# Side-chain replacements in a minibinder against a CobQ/CobB/MinD/ParA domain protein

The target is a CobQ/CobB/MinD/ParA nucleotide binding domain-containing protein from Vibrionaceae.

Target sequence: MKSIVLLSSKGGVGKSSLIKQIHRELSRLGYDVWGKDTDPQGTYEQFLSSLNEPNNADFFLYDTQGADSAINRTLLEAIAQADSDNLIIVPVQPTETDLDRALSVAHLLHQFNVRDKAVFVLNRCYREADKETLKSKAMLKSFNIKVAKSVIVNRLRFDQEPTSKIRNDISKLIHEVIL

Starting binder sequence: GEEDRELKRRIARSGMALPIWMKVTALVDVVRRRHPGLSDREIAKRALEETARRGLIPREFADATRGIAESIENLEEFRQRAFEWLFEASRLAR

Computed backbone of the complex, before any changes:
Amino acid sequence: MKSIVLLSSKGGVGKSSLIKQIHRELSRLGYDVWGKDTDPQGTYEQFLSSLNEPNNADFFLYDTQGADSAINRTLLEAIAQADSDNLIIVPVQPTETDLDRALSVAHLLHQFNVRDKAVFVLNRCYREADKETLKSKAMLKSFNIKVAKSVIVNRLRFDQEPTSKIRNDISKLIHEVIL
Amino acid sequence: GEEDRELKRRIARSGMALPIWMKVTALVDVVRRRHPGLSDREIAKRALEETARRGLIPREFADATRGIAESIENLEEFRQRAFEWLFEASRLAR
């Protein structure tokens, strides 16, 4: 089983919609996926409540609240000590405010010696190669932050059943950083 | 006891502590959603037994932590105490 932890500095970066689409696409590809949301009123929790439980788990998706909490620090400590395949995905919007917050997350990951297990993903981008997206990638890379080549474009109905464009964005990300 | 400490060390060395905690806490959520009338103690106990019955966690872990599930005031305490149990060995190794 591979564990995938979504971590962000704060809400509003599209993390819950992103984890739902990753969950859907892994399931469509034939994998058994378990999930957990730390927010009992969250969008991912509502999605999970509509699913039948799998008999097994190929992937475990964990949606966190906030970046720096006692629970999240203990989770990062556990990831640092695990020999198992663990991935941390940090969604970041290509805005100056979210880039500053991404640097704070990178610092936290460094404190726990888990930056090598993390990948930052630009989310809610206007287009794949627009100026703000390219600038954001360059800025994160200038701080030696691992950034996925795949980006997630801000598309209509991203929080619903995926269109082919949404599925393509998610599938590229999955094959780049998860599979 | 020494038996518990050796089990914790085996779990920590195998890298299974995080997977175990994630599976158990996910089953807590499943049991809570499917059986909203159960007490938090009943939910935690069923989650431990069900994950062990499915072969998703070691039976030894479920047995060692059953007392936690039976003594908690709420599910957040269960998650926290199960977490502390699973990661104690790693903290002792530092």

All structures and effects on binding are computed predictions, untested by experiment.

## Charged positions and the target helix around Leu75

Binder replacements Asp29→Tyr and Arg94→Gln are together predicted to impair binding severely relative to the parent sequence, meaning the best design so far. In the parent, Asp29 forms a salt bridge with target Lys36, and Arg94 with target Glu77. The variant cannot be placed reliably on the target. Loss of these charge pairs is a plausible cause, but their effects cannot be separated.

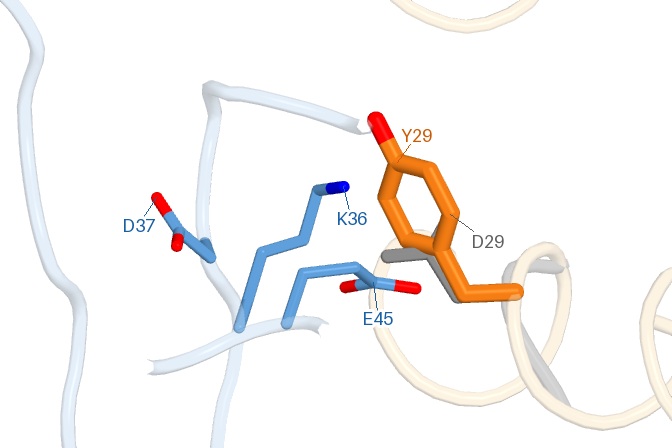
Asp29→Tyr is overlaid on the parent pose near target Lys36 and Glu45, with the old side chain gray, the new one orange and target residues blue. The close-ups each come from a single predicted structure, whose polar contacts are dashed; the discussion ignores those that don't recur across predictions.

Combining Glu76→Lys with Arg79→Leu is also predicted to impair binding greatly. Binder Glu76 originally grazes target Ile71, while Arg79 lies near the like charge of target Lys36. The variant has no dependable binding geometry, and those original contacts do not explain so large an effect.

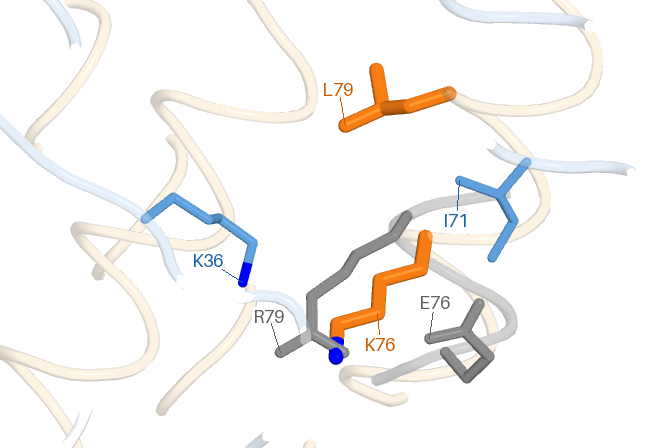
Arg79→Leu and Glu76→Lys are overlaid on the parent pose beside target Lys36 and Ile71.

Phe83→Leu, in binder helix 5, is predicted to improve binding markedly and is carried forward. Phenylalanine rests against target Thr74, whereas leucine also reaches Leu75 and Ala78, suggesting that its smaller, branched side chain fits this helical surface better. Packing shifts elsewhere too: binder Trp21 gains target Leu75, and binder Met22 exchanges target Ser3 and Tyr62 for Met1.

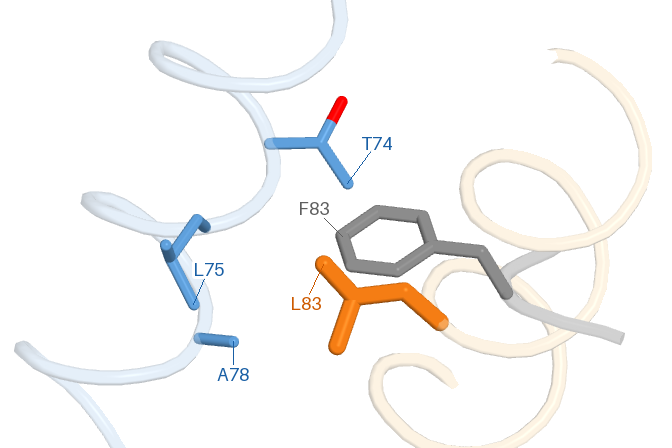
Phe83→Leu is shown with target Thr74, Leu75 and Ala78.

The variant carrying Gly15→Tyr and Arg54→Lys is predicted to impair binding strongly. Binder loop residue Gly15 lightly touches target Asp83 and Ser84, and Arg54 in helix 3 forms a salt bridge with target Glu53. Neither new residue holds a stable contact. Lysine may lack the reach of arginine, or the loop may need glycine's flexibility.

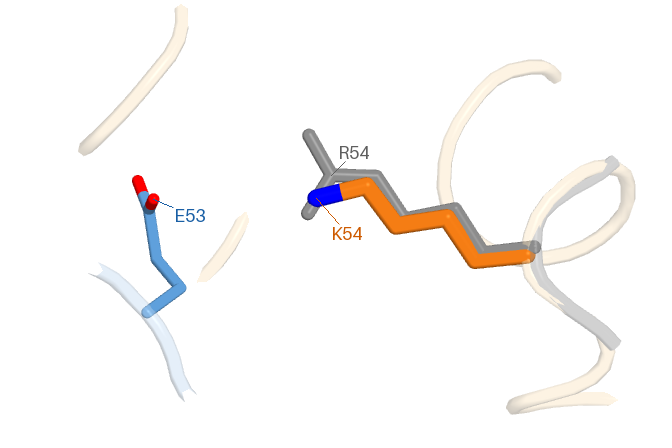
Arg54→Lys is shown with target Glu53.

Leu18→Val, in binder helix 2, is predicted to impair binding sharply. Leucine lies against target Ala78, Ile79 and Ala82, and valine no longer reaches Ala82. Binder Met22 and Arg33 also lose target Met1 and Leu48, respectively. Since both side chains are hydrophobic, length and shape probably matter here, and valine's lower helix propensity may contribute.

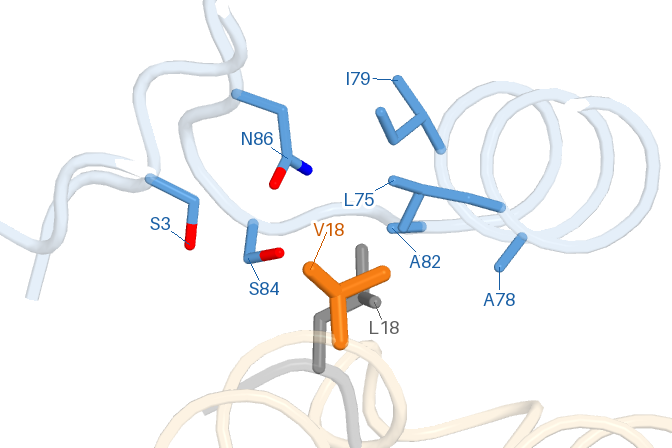
Leu18→Val is shown among target residues including Ala78, Ile79 and Ala82.

With Gln80→Met, predicted binding is essentially unchanged, and the parent sequence is kept. Glutamine, in binder helix 5, contacts target Ile71 and hydrogen-bonds to its backbone and to target Thr74. Methionine instead rests against target Ala70 and Ile71, apparently an even exchange of hydrogen bonds for nonpolar contact.

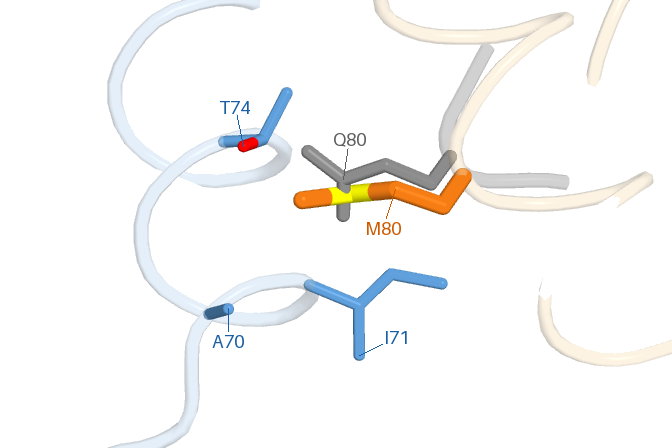
Gln80→Met is shown with target Ala70, Ile71 and Thr74.

## The target strands around Trp34, Lys36 and Tyr62, and their flanks

Lys23→Tyr is predicted to improve binding and joins the parent sequence. Lysine, in binder helix 2, only skims target Trp34 and Asn56. Tyrosine sits against target Met1, Trp34 and Ala57 and hydrogen-bonds to the Ala57 backbone. Its ring probably suits this largely nonpolar patch better than a charged side chain does.

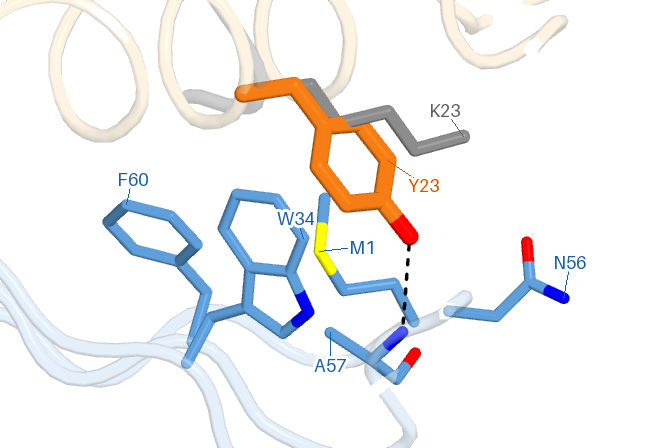
Lys23→Tyr is shown with target Met1, Trp34, Asn56, Ala57 and Phe60.

Together, Arg33→Val and Arg79→Ile are predicted to impair binding severely. Binder Arg33 gives up a salt bridge with target Glu45 and packing against Leu48 and Ser49. Binder Arg79, although close to the positive target Lys36, had contacted target Thr38 and hydrogen-bonded to Tyr62. Neither replacement keeps a consistent contact, suggesting that these short side chains cannot span the gap.

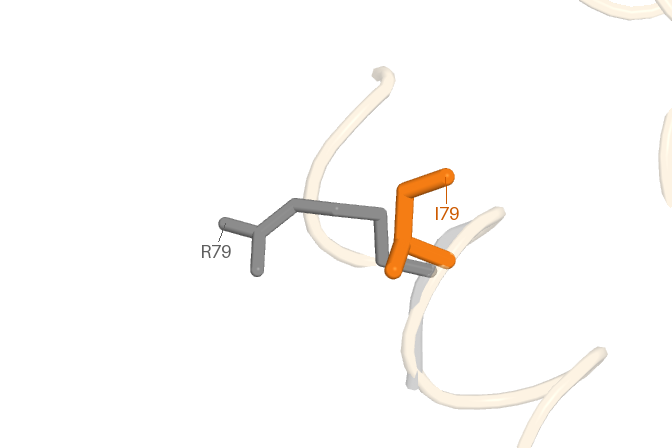
Arg79→Ile is shown with the parent binder overlaid on the variant's pose and no target residue near enough to draw.

Pairing Leu18→Asp with Thr25→Ile is predicted to impair binding greatly. In the parent, Leu18 covers target Ala78, Ile79 and Ala82, and Thr25 makes a backbone hydrogen bond with target Lys36. No reliable bound arrangement emerges for the variant. A charge in the hydrophobic site is a likely cause, although Ile25 may contribute.

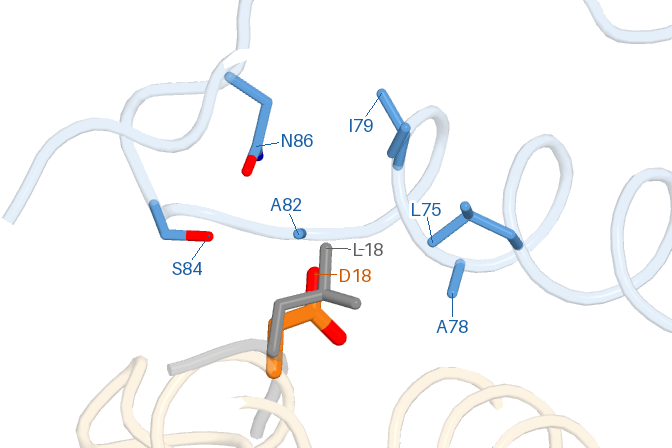
Leu18→Asp is overlaid on the parent pose near target Leu75, Ala78, Ile79 and Ala82.

Met22→Phe with Arg79→Glu is predicted to improve binding, and both replacements are retained. Phenylalanine keeps methionine's contacts with target Met1, Phe60 and Tyr62 and adds Ser3. Glutamate gives up arginine's contacts but replaces the like-charge pairing with target Lys36 by a salt bridge. Fuller aromatic packing and complementary charge could each help.

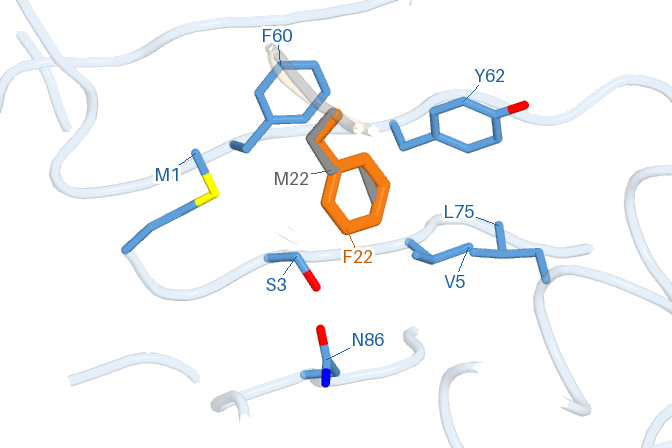
Met22→Phe is shown among target residues including Met1, Ser3, Phe60 and Tyr62.

Trp21→Tyr and Glu76→Val leave predicted binding about the same and are not adopted. Binder Trp21 spans target Tyr62, Ile71 and Leu75, whereas tyrosine contacts only Tyr62 but adds a hydrogen bond to it. That bond, and a new contact between binder Phe22 and target Leu75, may compensate for the smaller ring. Binder position 76 has little contact in either form.

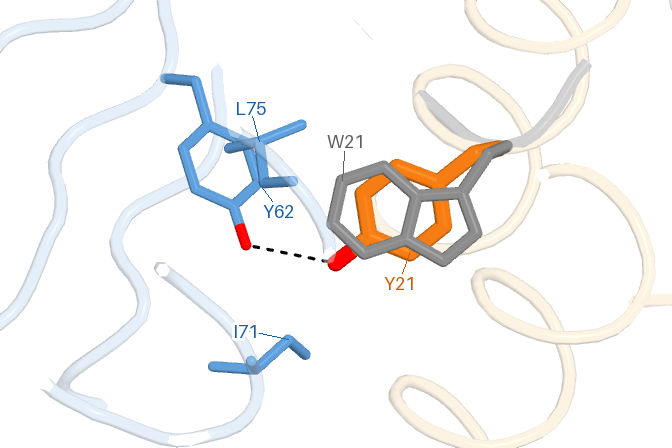
Trp21→Tyr is shown with target Tyr62, Ile71 and Leu75.

A variant with Trp21→Met and Gln80→Met is predicted to impair binding. Binder Met21 sustains none of tryptophan's contacts, while Met80 trades hydrogen bonds for packing against target Ala70, Ile71 and Thr74. Because Gln80→Met was neutral earlier, loss of the aromatic ring at position 21 is the likelier cause.

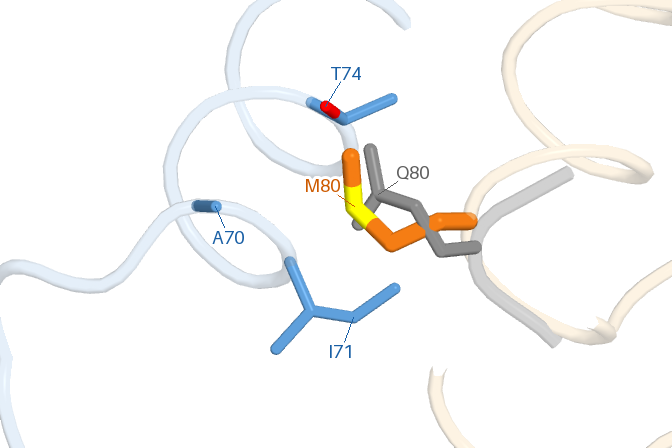
Gln80→Met in the double variant is shown with target Ala70, Ile71 and Thr74.

Gln80→Met alone, on this same parent sequence, has no appreciable predicted effect on binding and is not kept. Methionine again lies against target Ala70, Ile71 and Thr74 without glutamine's hydrogen bonds. This supports assigning the preceding loss to Trp21→Met.

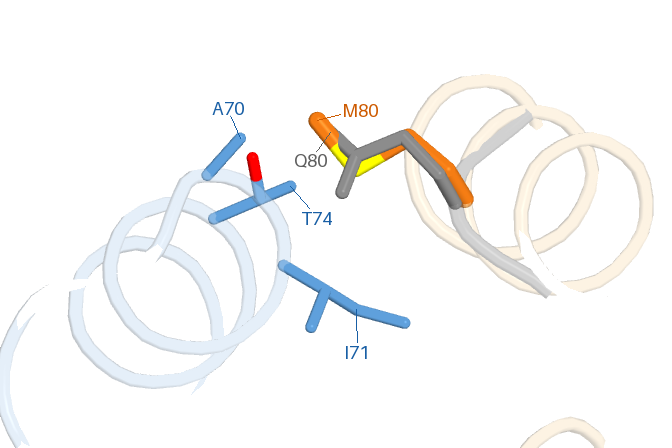
Gln80→Met alone is shown with target Ala70, Ile71 and Thr74.

Thr25→Glu combined with Leu56→Ser is predicted to impair binding. Binder Thr25 already hydrogen-bonds to target Lys36, and glutamate forms a salt bridge there and a hydrogen bond to target Tyr62. However, serine in the binder loop replaces leucine's packing against target Trp34 and Asn56 with a hydrogen bond to Asn56, and binder Tyr23 loses packing against target Ala57. Lost nonpolar contact, or the cost of burying glutamate, may outweigh the polar gains.

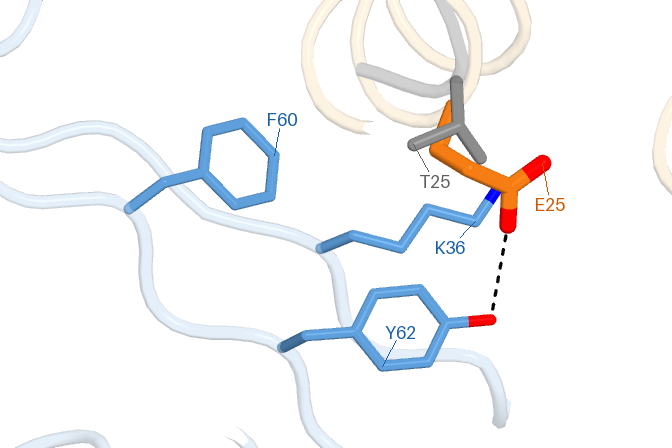
Thr25→Glu is shown with target Lys36, Phe60 and Tyr62.

## The target helix near Gln81 and the aromatic surface around Phe60

Phe87→Leu and Ser90→Leu, both in binder helix 5, are predicted to improve binding and are carried forward. Leu87 keeps contact with target Glu77 and Ala78 but releases Gln81. Where serine only brushed target Gln81, Leu90 covers Ala78, Gln81 and Ala82. Binder Arg91 also gains a salt bridge with target Glu77. The pair appears to fit this helix more closely, though neither replacement is tested alone.

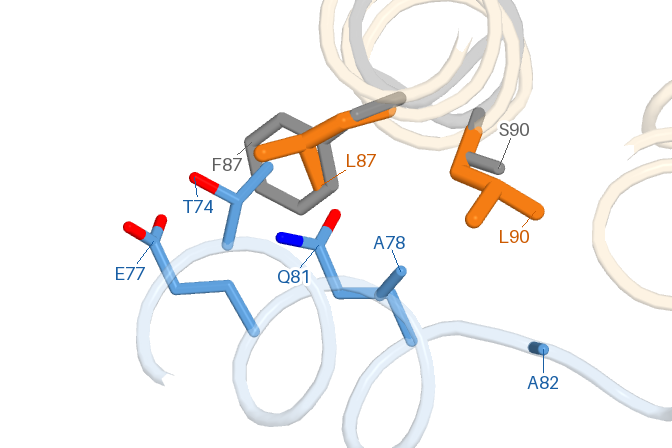
Phe87→Leu and Ser90→Leu are shown with target Thr74, Glu77, Ala78, Gln81 and Ala82.

Ala26→Phe with Glu79→Gln makes little difference to predicted binding, so the parent sequence stands. Binder Ala26 touches target Trp34 and Phe60, and phenylalanine extends this to Gly35, Lys36, Leu61 and Tyr62. Glutamine, meanwhile, loses the salt bridge with target Lys36. The added packing and lost charge pair may cancel.

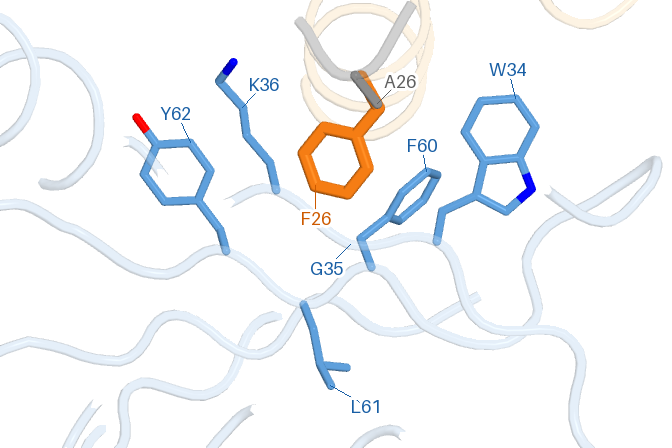
Ala26→Phe is shown among target residues including Trp34, Lys36, Phe60 and Tyr62.

Introducing Phe22→Met and Leu83→Met is predicted to impair binding. Binder Met22 keeps target Phe60 and Tyr62 but loses Met1 and Ser3, while Met83 contacts target Thr74 and Leu75 as leucine does. Binder Trp21 also loses target Leu75. The contacts point toward the missing ring at position 22, without excluding an effect at position 83.

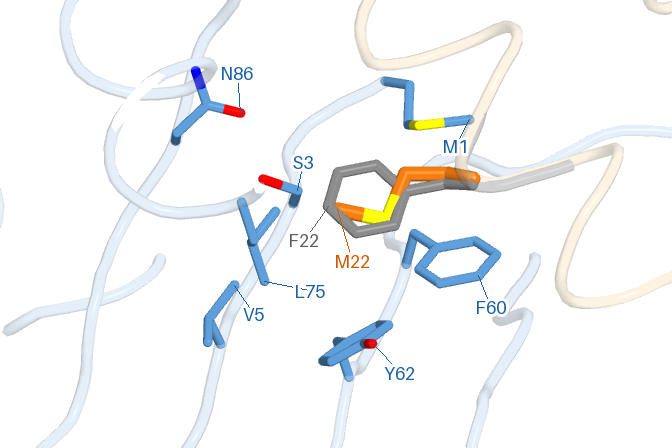
Phe22→Met is shown among target residues including Met1, Ser3, Phe60 and Tyr62.

Tyr23→Leu leaves predicted binding much as it was and is not adopted. Leucine keeps the packing against target Met1, Trp34 and Ala57 and adds Phe60, but lacks the hydrogen bond to the Ala57 backbone. Nonpolar coverage therefore seems to be the main requirement here.

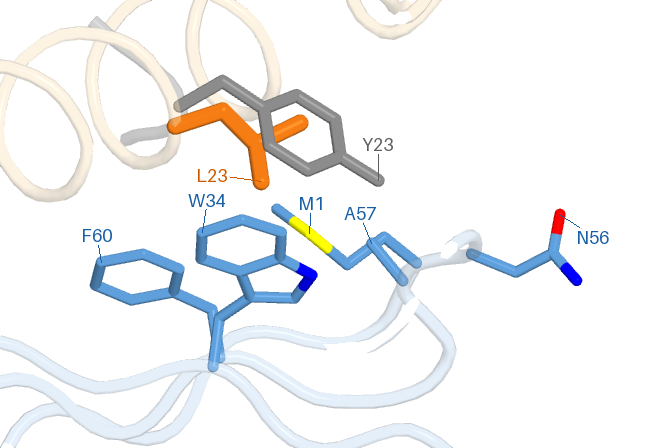
Tyr23→Leu is shown with target Met1, Trp34, Asn56, Ala57 and Phe60.

## The interface as a whole

The best design of the series carries Met22→Phe, Lys23→Tyr, Arg79→Glu, Phe83→Leu, Phe87→Leu and Ser90→Leu. It is predicted to bind far better than the starting sequence, with a confidently modeled interface.

Final binder sequence: GEEDRELKRRIARSGMALPIWFYVTALVDVVRRRHPGLSDREIAKRALEETARRGLIPREFADATRGIAESIENLEEFEQRALEWLLEALRLAR

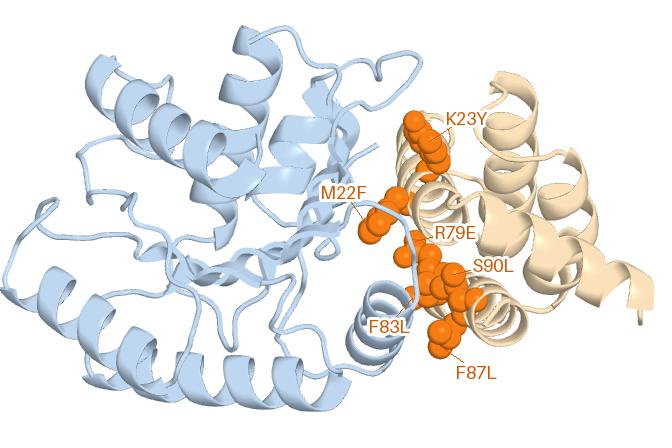
The final complex is shown with the target pale blue, the binder pale orange and side chains that differ from the start as orange spheres.

The predictions favor a binder whose helices 2 and 5 present well-fitted nonpolar side chains. Against the target helix from Thr74 to Gln81, they favor leucine at binder positions 18 and 83, each supported by a single replacement, and at 87 and 90, supported as a pair. Toward target Tyr62 and Phe60, aromatic rings appear preferred at binder positions 21 and 22. Beside target Trp34, binder position 23 accepts tyrosine or leucine, while position 80, near target Ile71, accepts glutamine or methionine.

Around this core, the predictions favor complementary charges: binder Asp29 and Glu79 toward target Lys36, Arg33 toward target Glu45, and Arg54 toward target Glu53. This evidence comes from paired replacements and is less specific. The predictions argue against removing these charge pairs without compensation, shortening or charging binder Leu18, placing methionine at binder positions 21 or 22, and probably stripping nonpolar cover from target Trp34.